# Shaping a minibinder for a DUF3489 domain-containing protein

The target, a DUF3489 domain-containing protein from Rhodobacterales, possibly one domain of it: MIIDPKSKTKVQASKPTGQKLTRQQQLAKLLCRKSGASVAQIQKAFGWQPHTARAAISMLRKGGMAIERTDTGKGPVYGAASEG

The starting design, a 94-residue minibinder: SFADSLRRLIKRMLSQLGLSRETQEAAIDLILDAFMSVIEESSSSSSSSDITVKDVMQIFEFVGVPSPSERSKYRSVAERIVREYRRLLKEYSS

A model of the two together, with the target as the first chain:
């Protein structure tokens, strides 16, 4: 088992403090966008089925994230009410 | 209830992974929510969507597990969850 010494290479962000987001953080960030995200957009972004996308939104809400649903002509759009 | 039985099944399967209590509870809640959402969608449309092994693996990734070296172990657990879920569903519907 060979571990590189603590040499300063220009490698960065492999285990970032804020650059590599967990999936939860990625979804939260997507919902914080001005346009929010529809279930379909969430599905495309993560490769999920609709039920997974809705469950993930529900989990963020249960975890304390203020998430608002806006009905549009293209279906419901979820956005963070980031007044929080 | 069916939801309680399903939650216990998921909890049993996940307990084999040595997850922190926090991560285990998040995964249980999310998997259960996905199952219940599938049931609700199936009742309102003629297509029967189903939970797949890929869905459960994506849920694991959502809660921040597994590391790449542990992915095979988690896939084995996901396969068992889906198999037991389908068995429970058949018993419920008969």

The target site is largely helical. It offers nonpolar surface at Leu27, Ala55, Ala56 and Met59, positive charge at Arg23, Arg54 and Lys62, and a loop of Gly47, Trp48 and Gln49 just before His51. The binder meets it with its second and third helices and the loop between them.

All structures and changes in binding described here are computed, not measured. Each mutant is made from, and compared with, the best design so far, called the reference.

## The third helix and its neighbours

What does Q58M, in the binder's third helix, do?

Result: The mutant is predicted to bind worse, and no reliable bound structure emerges. Binder Gln58 hydrogen-bonds to the backbone of target Gly47 and rests against Trp48. Methionine cannot donate that bond, which suggests that a purely nonpolar side chain suits this spot poorly.

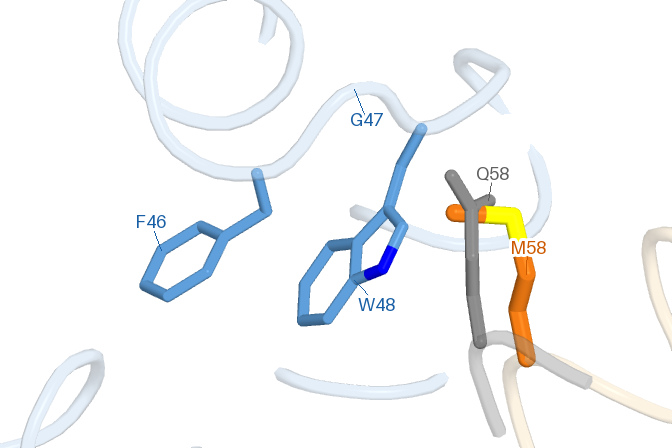
Q58M beside target Phe46, Gly47 and Trp48, with the old side chain gray, the new one orange and target residues blue. Each close-up shows one of several predicted models, with close polar atoms joined by dashes; the text follows the consensus of the predictions, so the two can differ.

One turn along, how does F62Y fare?

Result: It is predicted to impair binding, leaving the pose uncertain. Binder Phe62 nestles among target Arg23, Gln24, Leu27, Trp48, Ala56 and Met59. Tyrosine adds only a hydroxyl, but this largely nonpolar pocket may offer it neither room nor a partner.

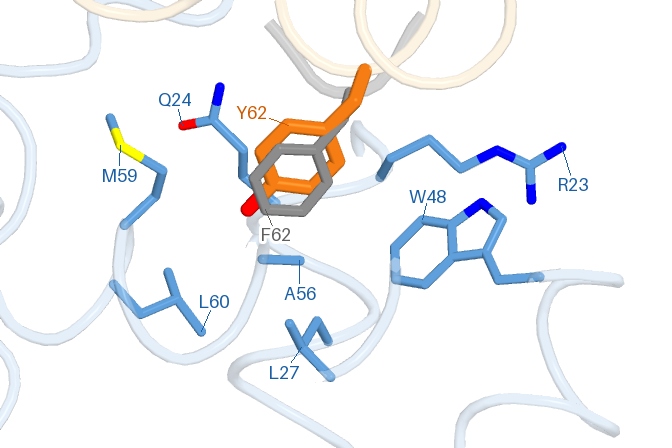
F62Y among target Arg23, Gln24, Leu27, Trp48, Ala56, Met59 and Leu60.

What happens with V38M + E61L, one substitution in each contacting helix?

Result: The pair is predicted to be tolerated, and the reference stays. Binder Met38 lies against target His51, as valine does. Leu61 only grazes target Arg23, giving up glutamate's salt bridge, and binder Ser37 loses its hydrogen bond to target Arg54. Either these polar links are dispensable here or something offsets their loss.

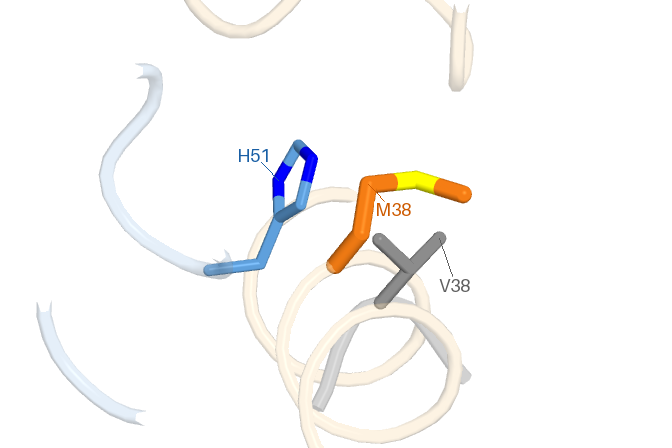
V38M beside target His51.

What about D55H, early in the third helix?

Result: Predicted affinity decreases, and the mutant cannot be placed with confidence. Binder Asp55 both touches and hydrogen-bonds to target Gln49. A bulkier, mostly neutral ring probably cannot reproduce that fit.

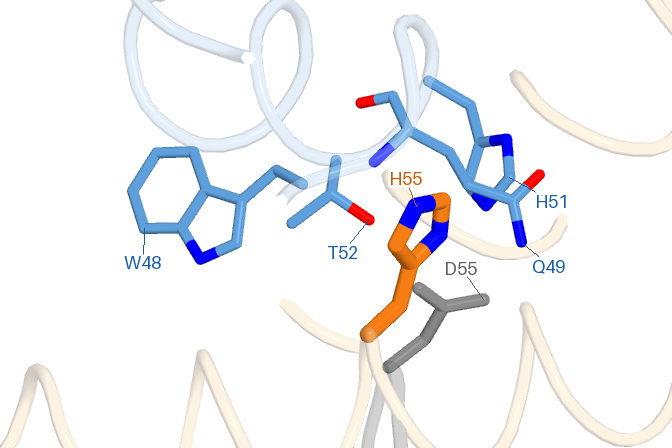
D55H laid onto the earlier design's pose, near target Trp48, Gln49, His51 and Thr52.

How does the complex respond to A34V + F62A?

Result: The mutant is predicted to destabilize it, with no dependable pose. Binder Ala34 only brushes target His51 and Ala55, whereas Phe62 fills the pocket beside target Trp48. Removing that ring is the likelier cause, although valine could also crowd the second helix's contact face.

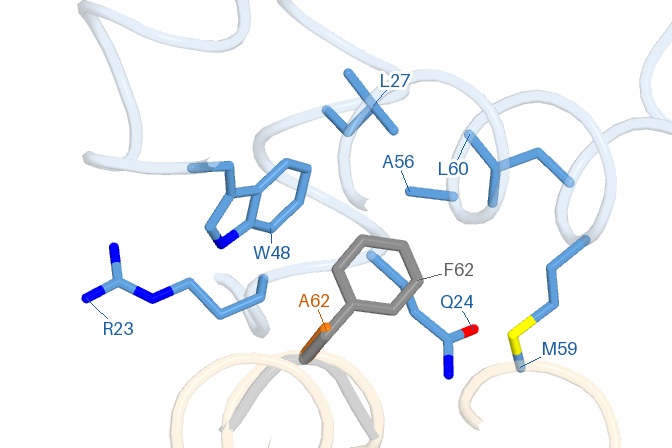
F62A laid onto the earlier design's pose, among target Arg23, Gln24, Leu27, Trp48, Ala56, Met59 and Leu60.

What follows from E22R + Q58D, in the second and third helices?

Result: The mutant is predicted to bind better and becomes the reference. Binder position 22 has no lasting target contact before or after. Asp58 stays against target Trp48 but gives up the bond to Gly47, whose backbone now bonds to binder Lys54. Binder Asp55 loses its bond to target Gln49. Aspartate may help position the lysine, but neither substitution is tested alone.

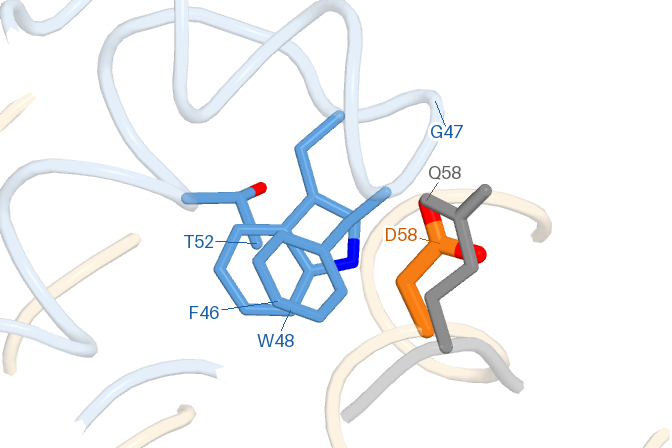
Q58D near target Phe46, Gly47, Trp48 and Thr52.

## The second helix and the target's arginines

What does S37D do in the second helix?

Result: Predicted affinity increases, and this mutant is the new reference. Binder Ser37 offers target Arg54 a hydrogen bond. Aspartate forms a salt bridge instead, and packs against both Arg54 and His51. This substitution comes alone, so the gain is its own, most plausibly through charge pairing.

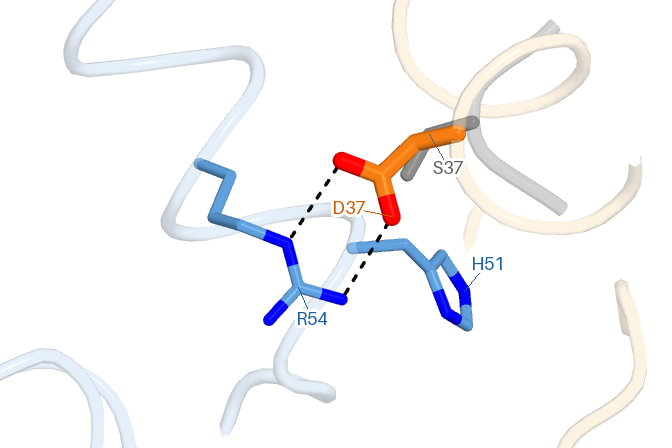
S37D beside target His51 and Arg54.

Where does A34P + E61K lead?

Result: The pair is predicted to be severely damaging. Binder Pro34 presses on target Ala55, but Lys61 abandons target Arg23, as expected of like charges. Binder Asp55 regains its bond to target Gln49, while Asp33 leaves target Ala55 and Asp37 loses both His51 and its Arg54 salt bridge. Proline lacks the backbone hydrogen a helix needs, so distortion and repulsion may both contribute.

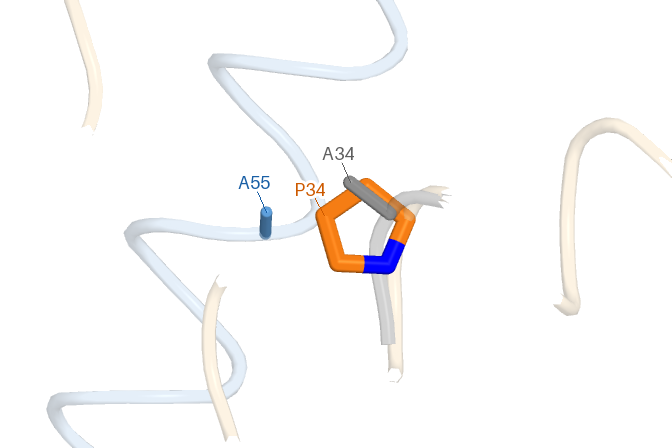
A34P beside target Ala55, with the old binder laid onto the new pose.

What about V38Y + E61I?

Result: This mutant is predicted to stabilize the complex and takes over as the reference. Binder Tyr38 keeps the contact with target His51, and Ile61 lies against target Arg23 without a salt bridge. Binder Ala34 settles onto His51, and Asp50's backbone and Asp55 hydrogen-bond to target Gln49, although Asp33 leaves target Ala55. Better seating around Gln49 and His51 may explain the gain, which cannot be assigned to either substitution.

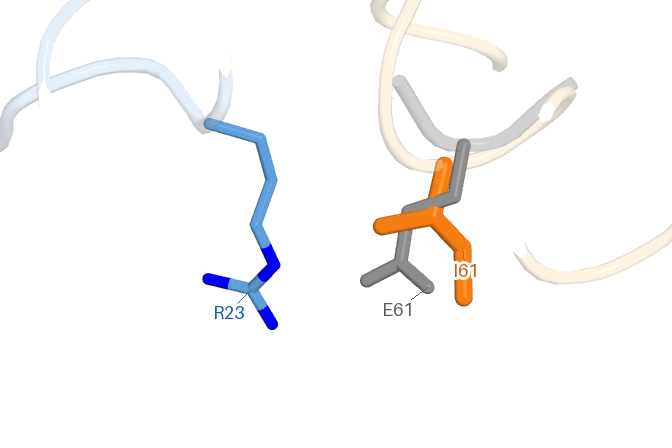
E61I beside target Arg23.

What happens when D33N + E41A removes two acids from the second helix?

Result: Predicted affinity is essentially unchanged, so neither is kept. Binder Asn33 trades the salt bridge with target Lys62 for contact with Ala55, and Ala41 hardly reaches target Arg54. Both acids appear replaceable, perhaps because binder Asp37 still pairs with Arg54.

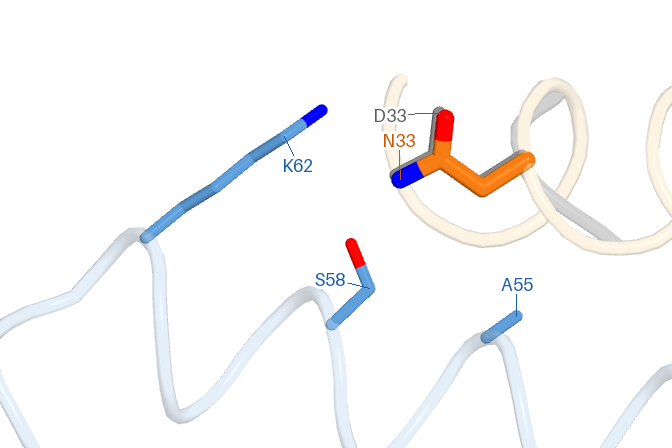
D33N near target Ala55, Ser58 and Lys62.

## Around the target's histidine and loop

How does Y38A + S44R, toward the end of the second helix, compare?

Result: It is predicted to be tolerated, leaving the reference in place. Even alanine at binder position 38 touches target His51, and position 44 makes no persistent contact as serine or arginine. The tyrosine ring seems unnecessary in this combination.

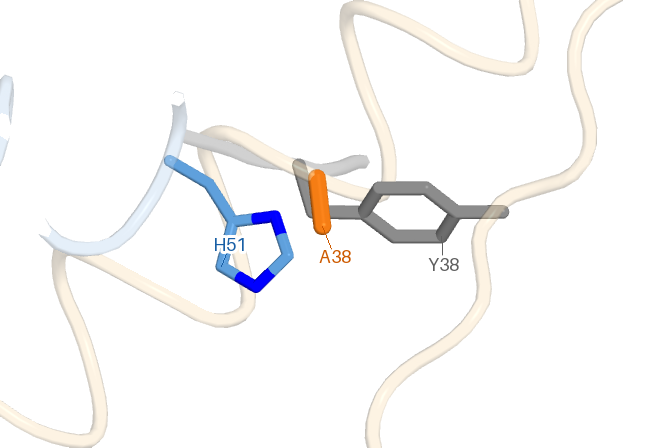
Y38A beside target His51.

What does S49H + K54H do, in the binder's loop and third helix?

Result: Predicted affinity decreases sharply. Binder position 49 remains marginal, grazing target Gln49 but no longer His51. His54 fails to keep lysine's bond to the target's Gly47 backbone. Binder Asp50 and Asp55 also lose their hold on target Gln49. These loop contacts seem to depend on one another, and the shorter reach of histidine at 54 is a plausible, unproven trigger.

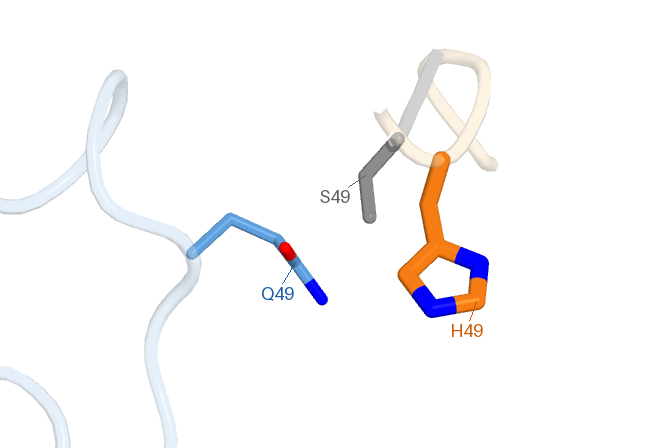
S49H beside target Gln49.

## The methionine patch and the flanking contacts

What comes of L30A + D58E, one substitution in each contacting helix?

Result: The mutant is predicted to impair binding. Binder Ala30 keeps target Met59 but loses leucine's contact with Ala55. Glu58 adds a salt bridge to target Arg23 and a hydrogen bond to Trp48. Binder Asp33 gains target Ala55 and Ser58, and Phe62 reaches Leu60. Lost nonpolar bulk may outweigh these additions, though the longer acid could itself be at fault.

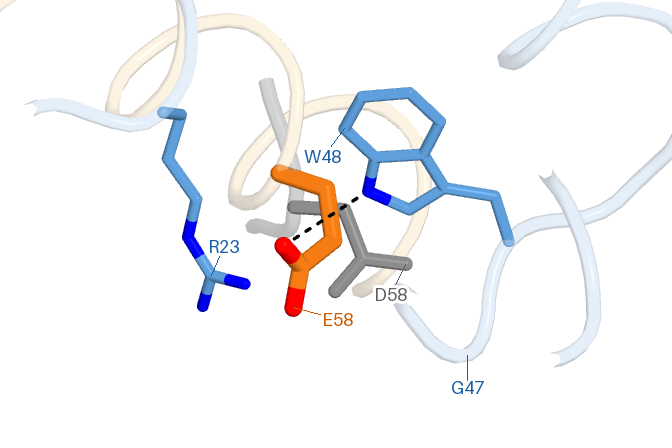
D58E near target Arg23, Gly47 and Trp48.

What about L30F + Y38A, both in the second helix?

Result: The pair is predicted to destabilize the complex. Binder Phe30 spreads over target Thr52, Ala55, Ala56 and Met59, while Ala38 still touches His51. Binder Asp29 gains target Met59 as Phe62 loses it, and Asp33 gains target Ala55 and Ser58. The contacts do not readily explain the decline, especially since Y38A is tolerated alongside S44R.

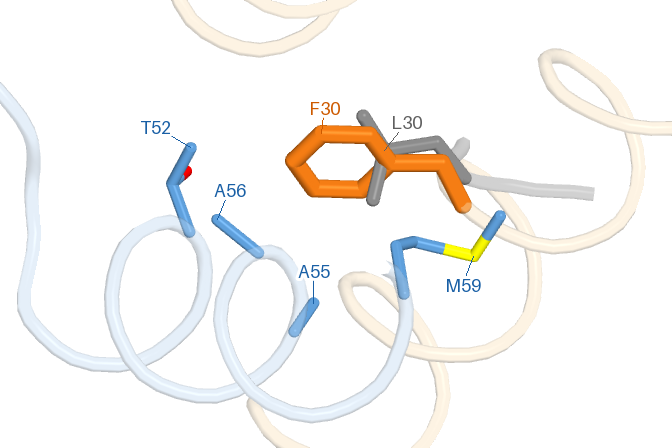
L30F against target Thr52, Ala55, Ala56 and Met59.

How does A26L + E41S, on the same helix, fare?

Result: Predicted affinity stays about level, and the reference stands. Binder Ala26 skims target Met59, but leucine finds no stable contact. Ser41 hydrogen-bonds to target Arg54 in place of glutamate's packing, and binder Asp33 gains target Ala55. Both positions look peripheral.

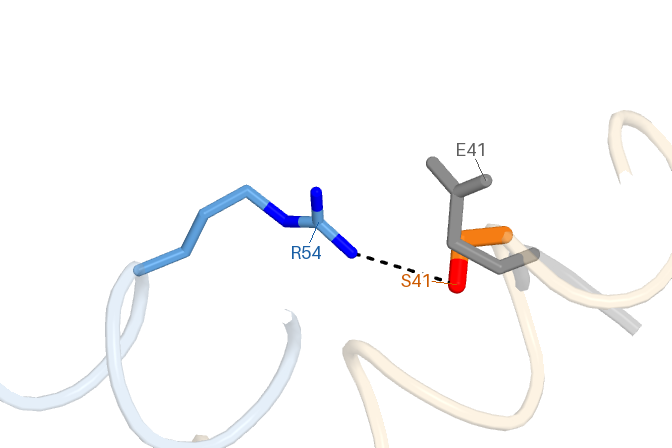
E41S beside target Arg54, with the old binder laid onto the new pose.

What happens with L30F + I61E?

Result: The mutant is predicted to improve binding and becomes the reference. Binder Phe30 again covers target Thr52, Ala55, Ala56 and Met59, with the same gains at binder Asp29 and Asp33. Glu61 restores the salt bridge to target Arg23, while binder Phe62 loses target Met59 and a backbone hydrogen bond with Gln24. Since L30F fares worse alongside Y38A, its value may depend on Tyr38, Glu61 or both.

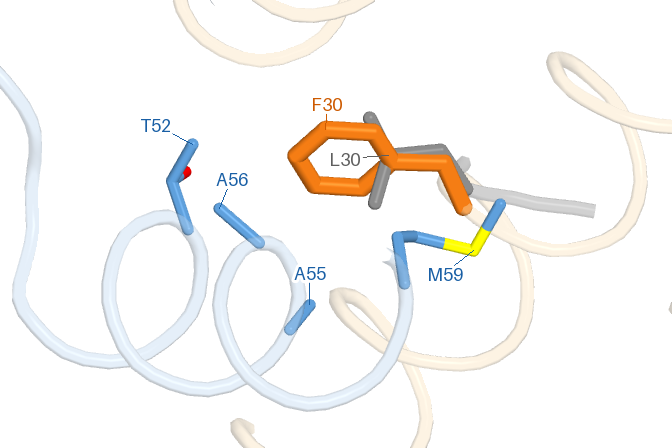
L30F against target Thr52, Ala55, Ala56 and Met59.

## What the target asks of a binder

The best design overall carries E22R + L30F + S37D + V38Y + Q58D, with position 61 back at glutamate. It has a confidently modelled interface and is predicted to bind far better than the start.

Its sequence: SFADSLRRLIKRMLSQLGLSRRTQEAAIDFILDAFMDYIEESSSSSSSSDITVKDVMDIFEFVGVPSPSERSKYRSVAERIVREYRRLLKEYSS

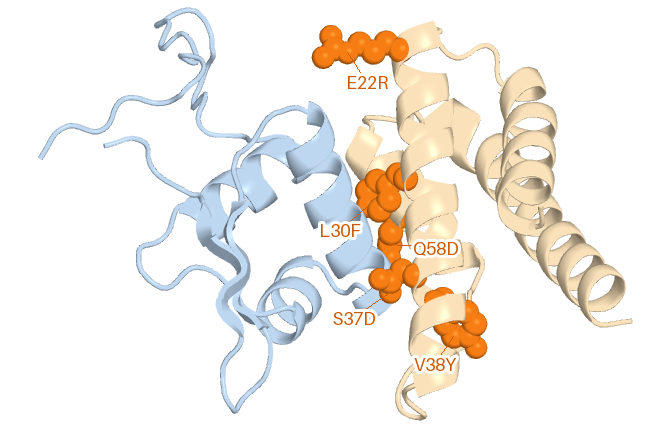
The final complex, target pale blue and binder pale orange, with side chains that differ from the start as orange spheres.

The predictions favor a nonpolar centre: binder Phe62 in the pocket by target Leu27 and Trp48, and a large hydrophobic residue at binder position 30 over target Ala55 and Met59. Phenylalanine serves there in the company of Tyr38 and Glu61.

Around that centre, they favor binder Asp37 facing target Arg54, the one gain traced to a single substitution. Along the target's loop, they favor binder Lys54 for Gly47, Asp58 for Trp48, and Asp55 with the Asp50 backbone for Gln49. Binder position 61 accepts glutamate or an aliphatic side chain beside target Arg23, and positions 26, 33, 38, 41 and 44 show some latitude.

The predictions argue against Tyr62, Met58 and His55 in the binder, each damaging alone. They also caution, from paired substitutions only, against shrinking binder position 30 or 62, replacing Lys54, putting proline in the second helix, or facing target Arg23 with a positive charge.